Side-chain replacements in an antibody Fv modelled against TusA

The target was the sulfurtransferase TusA from Buchnera aphidicola.

Target sequence: MLKKKYQLNLKGYRCPNFLLTLRKKTRFVSSGQKIIILTNDISNQRDIITFCHFMNYTLLSYKIIKLSFQYILKKK

Starting Fv, numbered sequentially along each chain: VH: QVQLQQPGAELVKPGASVKLSCKASGYTFTDSDMNWVKQRPGQGLEWIGNIFIRFLSTNYNERFKSKATLTVDTSSSTAYMQLSSLTSDDSAVYYCARKDTPEQYLGYWGQGTLVTVSA VL: EIVMTQAAPSVPVTPGESVSISCRSSKSVLFLEGENELYWFLQRPGQSPQLLIYRASNRLSGVPDRFSGSGSGTAFTLRISRVEAEDVGVYYCLQQDDLPYTFGAGTKLELK

In silico complex, binder last:
Amino acid sequence: MLKKKYQLNLKGYRCPNFLLTLRKKTRFVSSGQKIIILTNDISNQRDIITFCHFMNYTLLSYKIIKLSFQYILKKK
Amino acid sequence: QVQLQQPGAELVKPGASVKLSCKASGYTFTDSDMNWVKQRPGQGLEWIGNIFIRFLSTNYNERFKSKATLTVDTSSSTAYMQLSSLTSDDSAVYYCARKDTPEQYLGYWGQGTLVTVSA
Amino acid sequence: EIVMTQAAPSVPVTPGESVSISCRSSKSVLFLEGENELYWFLQRPGQSPQLLIYRASNRLSGVPDRFSGSGSGTAFTLRISRVEAEDVGVYYCLQQDDLPYTFGAGTKLELK
Repeated sequence: MLKKKYQLNLKGYRCPNFLLTLRKKTRFVSSGQKIIILTNDISNQRDIITFCHFMNYTLLSYKIIKLSFQYILKKK
Repeated sequence: QVQLQQPGAELVKPGASVKLSCKASGYTFTDSDMNWVKQRPGQGLEWIGNIFIRFLSTNYNERFKSKATLTVDTSSSTAYMQLSSLTSDDSAVYYCARKDTPEQYLGYWGQGTLVTVSA
Repeated sequence: EIVMTQAAPSVPVTPGESVSISCRSSKSVLFLEGENELYWFLQRPGQSPQLLIYRASNRLSGVPDRFSGSGSGTAFTLRISRVEAEDVGVYYCLQQDDLPYTFGAGTKLELK
């Protein structure tokens, strides 16, 4: 279960619970750490943009893996 | 088919600025990022930065942070890189390149713009 | 910043020989579950870089099967079986695991 990078599976979450859960589960992330967010709804992308701006994260990359989206963020 | 169209050459004077263009076609411009890469004559490749177009989010290599500014014009599907305060060290070929969707590899490259900084 | 090292600046070959080009990273570029963010490019004289191999071992469509990539973590190899004249150029590795993205200095493949 231990990960080198913090990974959050948020598949099935929709507004407003997606952003609320994302903020809650990232409270302990330190500057310079990467987090990986898995979603299955393209509409979550707006919330990820908002999260990055508000919580001071940089988008490093995103990927499409089968039927899901994976976002890699780094806390500034 | 995916195309990234760049002007072949730019001749500029030291101290000036230049704005390089990369016109995209054959795909949905906002679905990918745009990356910029520098290559001095006979030298290797340096990543300058990228812009995630839908996010309007930029990342810069620290070496280029005060030199390069990345922007986009989504109405014309064109990415831009402005280089400021030009010196002879800025003479190079500059490529734009985008990642494939969904695999996210840098598979699509422009032909490059040769920038020559000359008094 | 992850430093990419290609120890050999050039490799002379005779057509028909097989050759290996190495690339090492200063930090692991292994992303989740065995996906290495390591990429191989060929730049032929006067041309843009051309992607050959993505994520260490996946050949891009249209790239001949005499090109293969291997390795994981910090050490990677591009193998070219039965080198042909059109394979001449400079080979670069690239990591996309962390920003800034960084290239190796390149390995020039030259005919003897």

All structures and binding outcomes were computed, and none was measured.

Step 1. Heavy-chain Pro102→Tyr (CDR-H3) + light-chain Leu99→Val (CDR-L3) was superior to the starting design by the score and became the running best. Position 102 remained marginal: proline had grazed target Lys63 and Ile64, and tyrosine grazed only Lys63. The shorter valine preserved the hydrophobic contact with target Leu60. These contacts did not explain the gain.

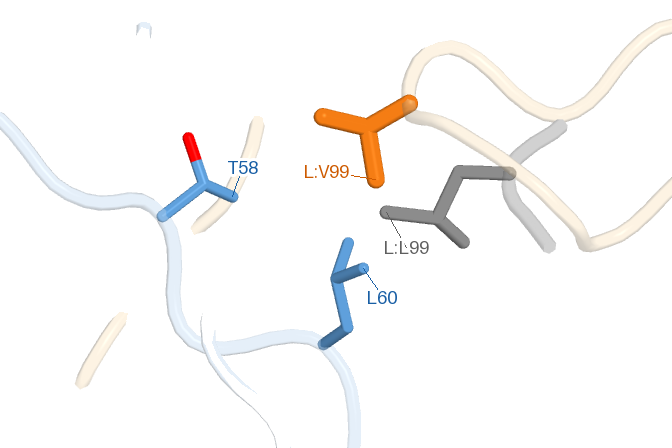
Light-chain Leu99→Val is shown near target Thr58 and Leu60, with the old side chain gray, the new one orange and target residues blue. These views use one predicted model apiece and draw its polar contacts as dashes; the description keeps to bonds found in a majority of the models.

Step 2. With light-chain Leu30→Glu + Glu33→Pro, both in CDR-L1, the model rated binding more likely, and both were kept. Position 30 traded a faint contact with target Lys3 for one with Met1, while position 33 had no stable partner before or after. Proline may have stiffened the loop, but the contacts offered no clear cause.

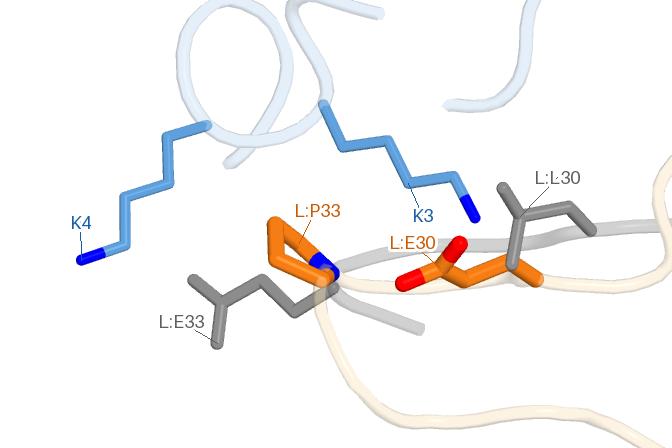
Light-chain Leu30→Glu + Glu33→Pro is shown near target Lys3 and Lys4.

Step 3. Light-chain Phe31→Leu (CDR-L1) + Asp98→Gly (CDR-L3) was far inferior to the running best by the score and was dropped. Leucine retained the ring's contacts with target Lys34 and Ile72 but lost Ile36. Glycine gave up the aspartate's packing and salt bridge with target Lys74. Removing that charge pair was a plausible cost, although its effect was not isolated.

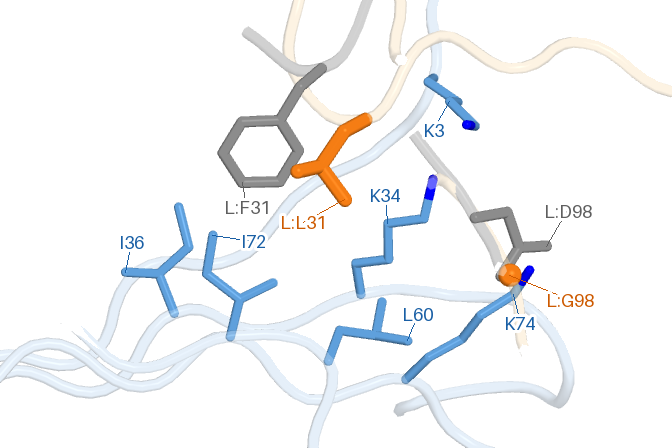
Light-chain Phe31→Leu + Asp98→Gly appears with target Lys3, Lys34, Ile36, Leu60, Ile72 and Lys74.

Step 4. Heavy-chain Phe52→Leu (CDR-H2) + light-chain Asp97→Glu (CDR-L3) made binding much less likely, by the model, and was discarded. The phenylalanine had covered the target strand from Leu59 through Tyr62. Leucine missed Leu60, and heavy-chain Asn59 lost its hydrogen bond to the target Leu59 backbone. Glu97 kept the salt bridge and backbone hydrogen bond with target Lys34, and new salt bridges joined it to target Lys5 and light-chain Asp98 to Lys34. The extra charge pairs apparently did not offset poorer strand coverage.

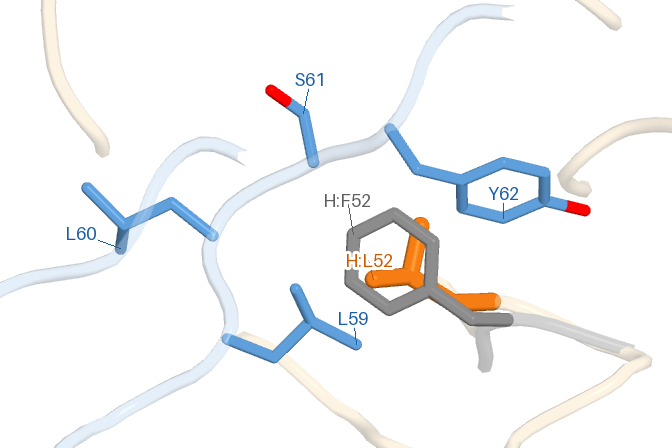
Heavy-chain Phe52→Leu is shown against target Leu59 through Tyr62.

Step 5. For heavy-chain Phe55→Tyr (CDR-H2) + light-chain Leu32→Ile (CDR-L1), the result was inferior by the score, and neither was kept. Tyrosine still lay against target Gln45, Ile49, Leu59 and Tyr62 and added a hydrogen bond to Gln45, while isoleucine still met target Ile36. Heavy-chain Asp31 gained a backbone hydrogen bond to target Tyr62, and light-chain Glu35 a salt bridge with target Lys63. The contacts did not account for the decline, though a hydroxyl may be costly to bury in this largely hydrophobic site.

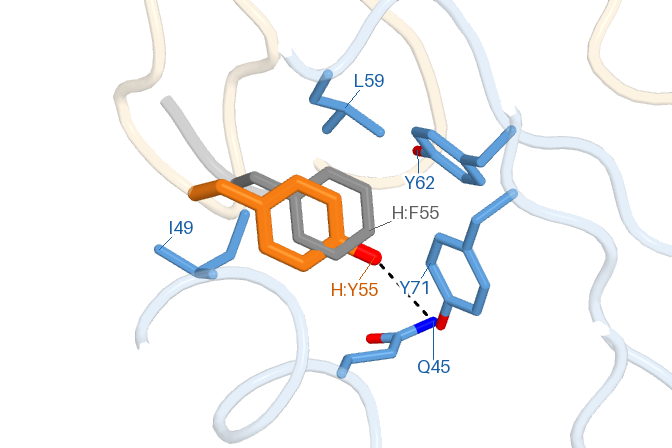
Heavy-chain Phe55→Tyr is shown among target Gln45, Ile49, Leu59, Tyr62 and Tyr71.

Step 6. Heavy-chain Thr101→Tyr (CDR-H3) + light-chain Asp97→Glu was much less likely to bind, by the model, and was set aside. Threonine had grazed target Lys63, and the bulky tyrosine only skimmed Tyr62, Lys63 and Ile64. Glu97 reproduced the aspartate's interactions with target Lys34, so no lost contact explained the result. Glu97 had now appeared in two sharp declines and might have contributed to both.

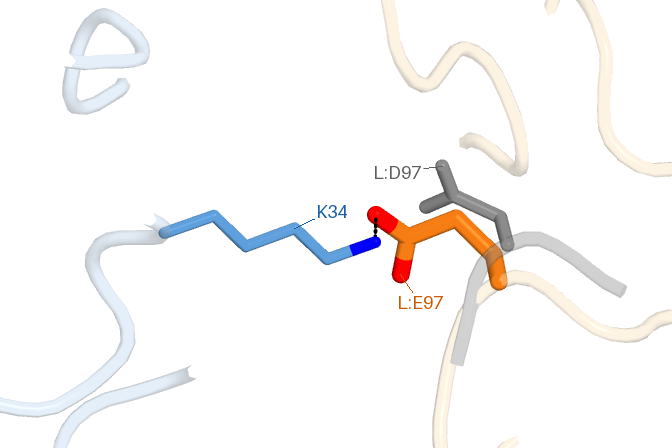
Light-chain Asp97→Glu is shown beside target Lys34.

Step 7. Heavy-chain Thr101→Ala + Glu103→Thr, both in CDR-H3, proved superior by the score and became the running best. Where threonine had only grazed target Lys63, alanine nestled against Tyr62 and Ile64 and formed a backbone-to-backbone hydrogen bond with Ile64. Heavy-chain Gln104 gained a hydrogen bond to target Ser61, while position 103 had no stable contact in either form. The smaller side chain at 101 probably let the loop approach the strand.

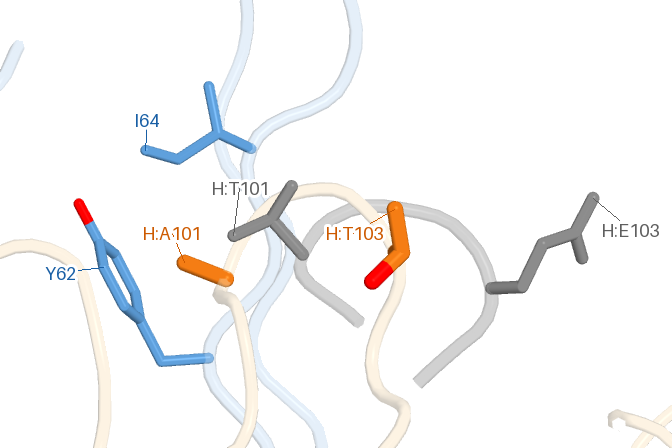
Heavy-chain Thr101→Ala + Glu103→Thr appears with target Tyr62 and Ile64.

Step 8. After heavy-chain Asp31→Val (CDR-H1) + Phe55→Trp, the model considered binding less likely, and the running best stood. Aspartate had rested against target Ile64, whereas valine only brushed Tyr62 and Ile64. Tryptophan kept the contacts with target Gln45, Ile49, Leu59 and Tyr62 but missed Tyr71, suggesting that the larger ring fitted less well. Light-chain Phe31 also lost contact with target Lys34.

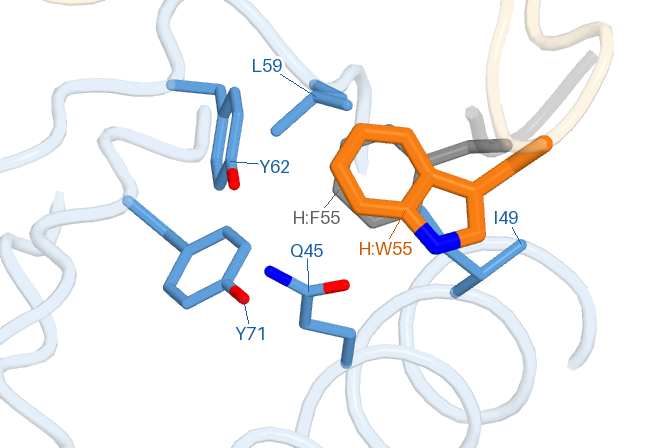
Heavy-chain Phe55→Trp is shown among target Gln45, Ile49, Leu59, Tyr62 and Tyr71.

Step 9. Heavy-chain Asn59→His (CDR-H2) + light-chain Val99→Arg gave a design far inferior by the score, which was dropped. Histidine lost the asparagine's hydrogen bond to the target Leu59 backbone. Arginine bonded to that backbone and to target Thr58 while still touching Leu60, but heavy-chain Gln104 lost its bond to target Ser61. A long, charged side chain may have been a poor substitute for valine beside hydrophobic Leu60.

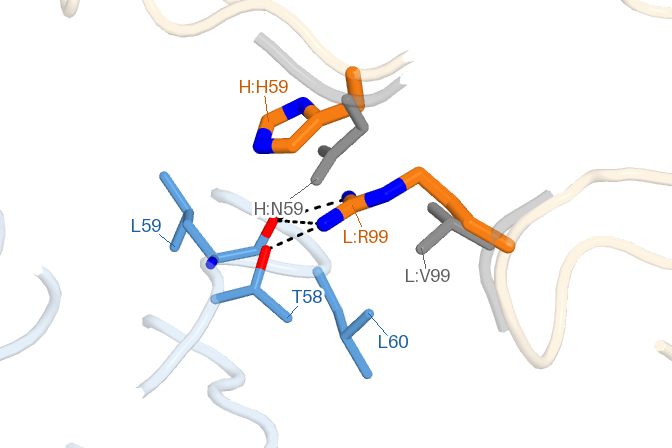
Light-chain Val99→Arg + heavy-chain Asn59→His appears with target Thr58, Leu59 and Leu60.

Step 10. Heavy-chain Phe52→His + Gln104→His (CDR-H3) left binding far less likely, by the model, and was discarded. The smaller, more polar ring at 52 kept target Leu59 and Ser61 but lost Leu60 and Tyr62. His104 still lay against target Lys63 but lacked the glutamine's hydrogen bonds to Ser61 and the Tyr62 backbone. Light-chain Phe31 also lost target Lys34. Both replacements removed interactions with the same strand, so either could have been responsible.

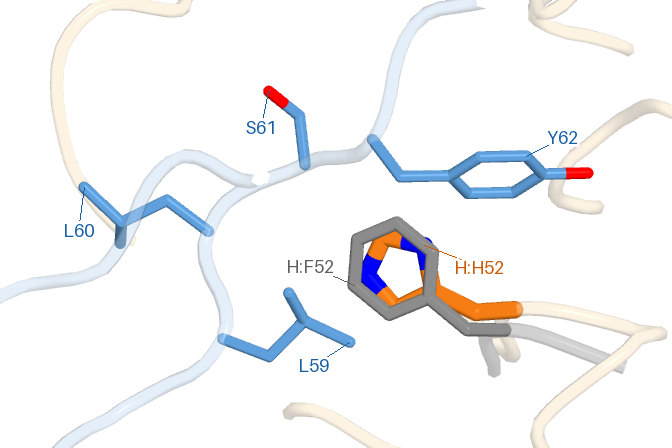
Heavy-chain Phe52→His is shown against target Leu59 through Tyr62.

Step 11. The score placed heavy-chain Arg54→Gly (CDR-H2) + light-chain Tyr101→Arg (CDR-L3) as inferior to the running best, and neither was kept. Arg54 had leaned on Gln45 in a target helix, which glycine scarcely reached. Light-chain position 101 only grazed target Leu60 with either residue. Lost packing or a more flexible CDR-H2 could have contributed, as could the new charge near Leu60.

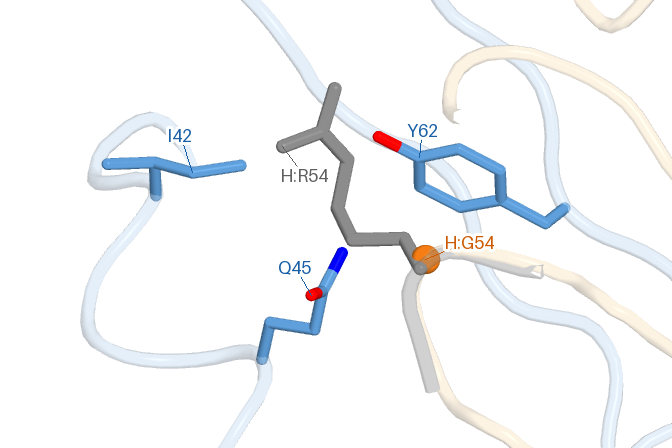
Heavy-chain Arg54→Gly is shown near target Ile42, Gln45 and Tyr62.

Step 12. Heavy-chain Phe52→Ala + light-chain Phe31→Ile was less likely to bind, by the model, and was rejected. Alanine made no stable contact with the strand that phenylalanine had covered, and heavy-chain Gln104 lost its bond to target Ser61. Isoleucine kept target Ile72 but lost Lys34 and Ile36. Reduced packing at both sites was the likely cost, although the decline was milder than with Leu52 or His52, which had different partner replacements.

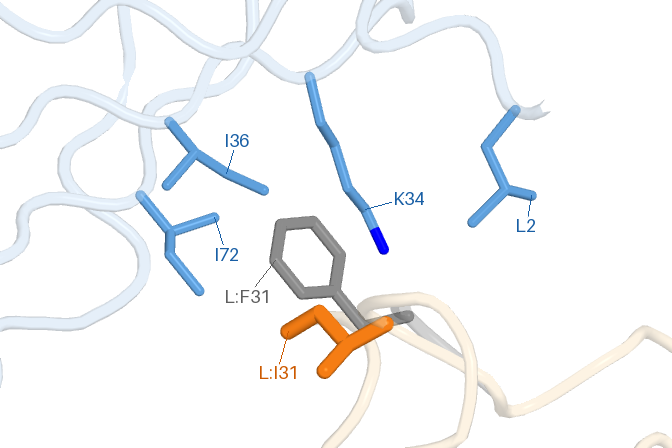
Light-chain Phe31→Ile is shown near target Leu2, Lys34, Ile36 and Ile72.

Step 13. Heavy-chain Arg54→Lys + light-chain Asp97→Tyr raised the modelled likelihood of binding and became the running best. Position 54 shifted from target Gln45 to Tyr62. Tyrosine kept the backbone hydrogen bond to target Lys34 and lay against that lysine in place of the salt bridge, which was thus dispensable here. CDR-L1 also engaged the target's N-terminus: light-chain Glu30 and Phe31 formed backbone-to-backbone hydrogen bonds with Met1 and Leu2, respectively, and light-chain Pro33 settled against Met1. This wider interface may have explained the gain.

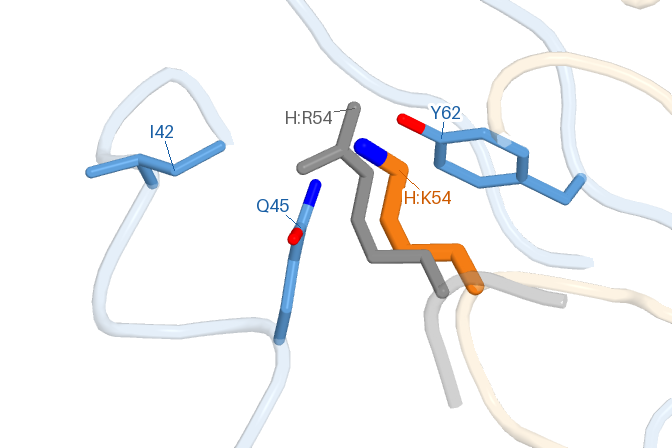
Heavy-chain Arg54→Lys is shown near target Ile42, Gln45 and Tyr62.

Step 14. Heavy-chain Lys54→Phe + light-chain Phe31→Tyr was markedly inferior by the score and was dropped. Phe54 left target Tyr62 for Gln45, Arg46 and Ile49, and heavy-chain Asp31 lost target Ile64. Tyr31 kept the backbone bond to target Leu2 and the contact with Ile72, but no longer packed against Leu2, Lys34 or Ile36. The hydroxyl may have displaced the ring from this mostly nonpolar patch, and the new helix contacts apparently did not compensate.

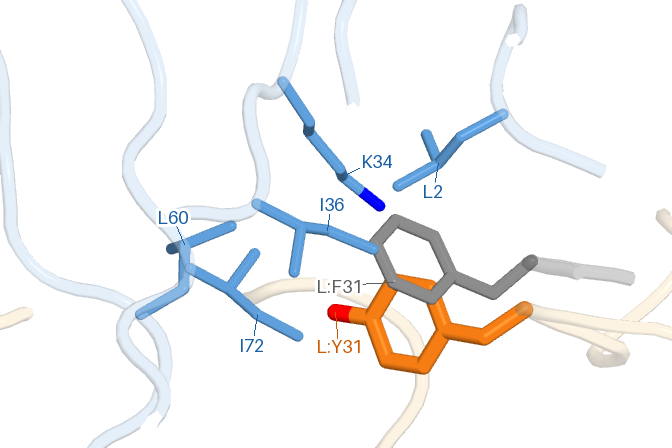
Light-chain Phe31→Tyr appears with target Leu2, Lys34, Ile36, Leu60 and Ile72.

Step 15. With heavy-chain Phe52→Met + Asn59→Glu, binding was less likely by the model, so the running best remained. Methionine reached target Leu59 and Ser61 but not Leu60 or Tyr62, suggesting that a flexible chain could not match the flat ring. Glutamate touched target Thr58 but lost the hydrogen bond to the Leu59 backbone, possibly because its carboxylate lacked asparagine's donor group.

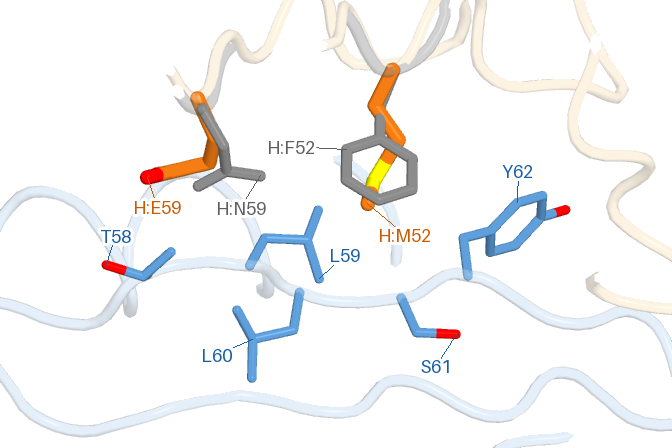
Heavy-chain Phe52→Met + Asn59→Glu is shown along target Thr58 through Tyr62.

Step 16. Heavy-chain Phe55→His + Ala101→Gly came out inferior by the score and was not kept. Histidine retained the ring's contacts except target Gln45. Glycine preserved the backbone bond with target Ile64 but lost the methyl group's packing against Tyr62 and Ile64. Heavy-chain Lys54 gained contact with target Gln45 and a hydrogen bond to Tyr62, while light-chain Glu30 lost its bond to target Met1. Both replacements reduced nonpolar surface, a plausible cause.

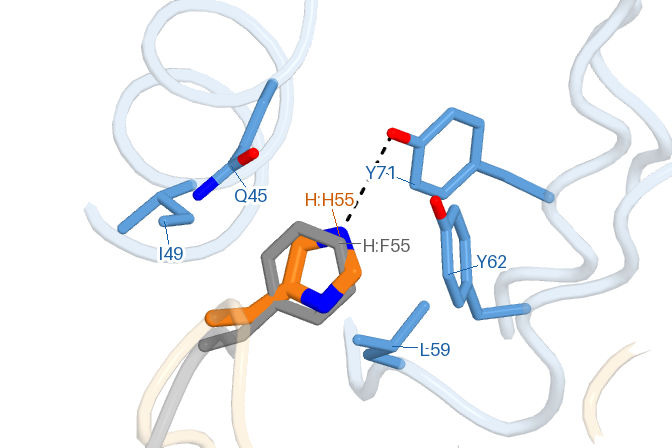
Heavy-chain Phe55→His is shown among target Gln45, Ile49, Leu59, Tyr62 and Tyr71.

Step 17. Heavy-chain Phe52→Gly + Ala101→Tyr was far less likely to bind, by the model, and was discarded. The complex could not be placed reliably, so no new contacts could be assigned. Glycine removed the ring that had covered target Leu59 through Tyr62, and tyrosine may have crowded the close approach of position 101 to Tyr62 and Ile64.

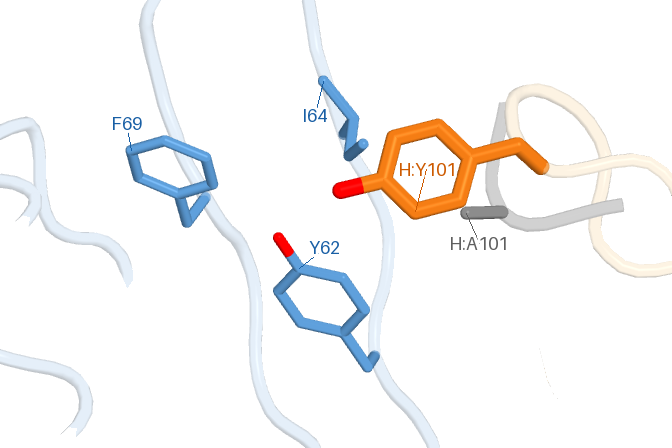
Heavy-chain Ala101→Tyr, superimposed on the earlier design's pose, appears with target Tyr62, Ile64 and Phe69.

Step 18. Heavy-chain Ser57→Val (CDR-H2) + light-chain Phe31→Leu was superior by the score and was kept. Serine had only grazed target Leu59, whereas valine made a hydrophobic contact with Ile49, a possible source of the gain. Leu31 retained target Ile36 and the backbone bond with Leu2 but no longer packed against Leu2, Lys34 or Ile72. Light-chain Glu30 lost its bond to target Met1. Leucine's acceptance here pointed to Asp98→Gly as the costlier replacement in step 3, although the surrounding design had changed.

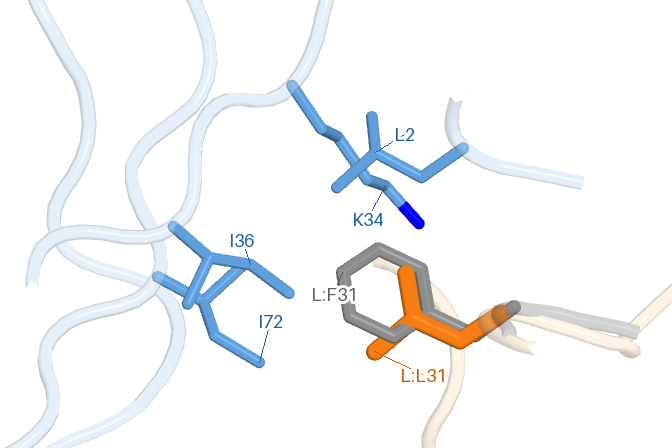
Light-chain Phe31→Leu is shown near target Leu2, Lys34, Ile36 and Ile72.

The design from step 18 was the best overall, far superior to the start by the score and with a confidently predicted interface. It carried heavy-chain Arg54→Lys + Ser57→Val + Thr101→Ala + Pro102→Tyr + Glu103→Thr and light-chain Leu30→Glu + Phe31→Leu + Glu33→Pro + Asp97→Tyr + Leu99→Val.

Final sequence: VH: QVQLQQPGAELVKPGASVKLSCKASGYTFTDSDMNWVKQRPGQGLEWIGNIFIKFLVTNYNERFKSKATLTVDTSSSTAYMQLSSLTSDDSAVYYCARKDAYTQYLGYWGQGTLVTVSA VL: EIVMTQAAPSVPVTPGESVSISCRSSKSVELLPGENELYWFLQRPGQSPQLLIYRASNRLSGVPDRFSGSGSGTAFTLRISRVEAEDVGVYYCLQQYDVPYTFGAGTKLELK

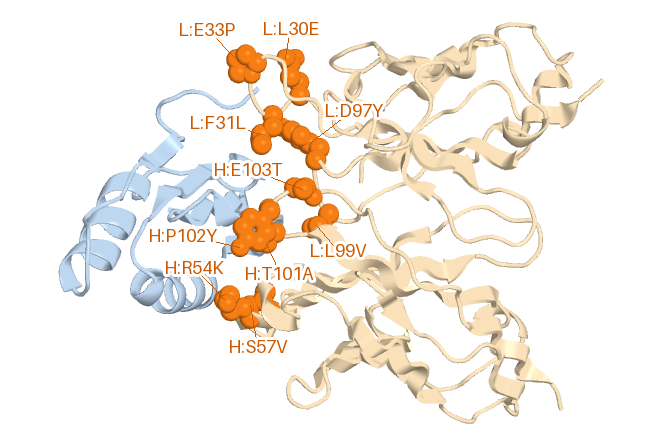
The whole final complex is shown with the target pale blue, the binder pale orange and side chains that differ from the start as orange spheres.

Because replacements were paired, preferences at single positions remained inferences. The predictions favored a binder centred on the target strand from Leu59 to Ile64. Phenylalanine at heavy-chain 52 covered that strand, and another at 55 spanned it and helix residues Gln45 and Ile49, with heavy-chain Val57 alongside. Alanine at heavy-chain 101 combined close packing with a backbone bond to target Ile64. The amides of heavy-chain Asn59 and Gln104 supplied hydrogen bonds along the strand, and heavy-chain Lys54 lay against target Tyr62.

On the light chain, the predictions favored nonpolar residues at 31 and 32 against target Ile36, valine at 99 against Leu60, tyrosine at 97 against Lys34 and aspartate at 98 opposite Lys74, with CDR-L1 reaching Met1 and Leu2.

They disfavored designs that replaced heavy-chain Phe52, Phe55, Asn59 or Gln104, put tyrosine or glycine at heavy-chain 101, or put glycine or phenylalanine at heavy-chain 54. The same held for light-chain Tyr31, Ile31, Glu97, Gly98 and Arg99. Extra salt bridges or side-chain hydrogen bonds did not reliably help, and the predictions favored close nonpolar packing and preserved hydrogen bonds to the target backbone.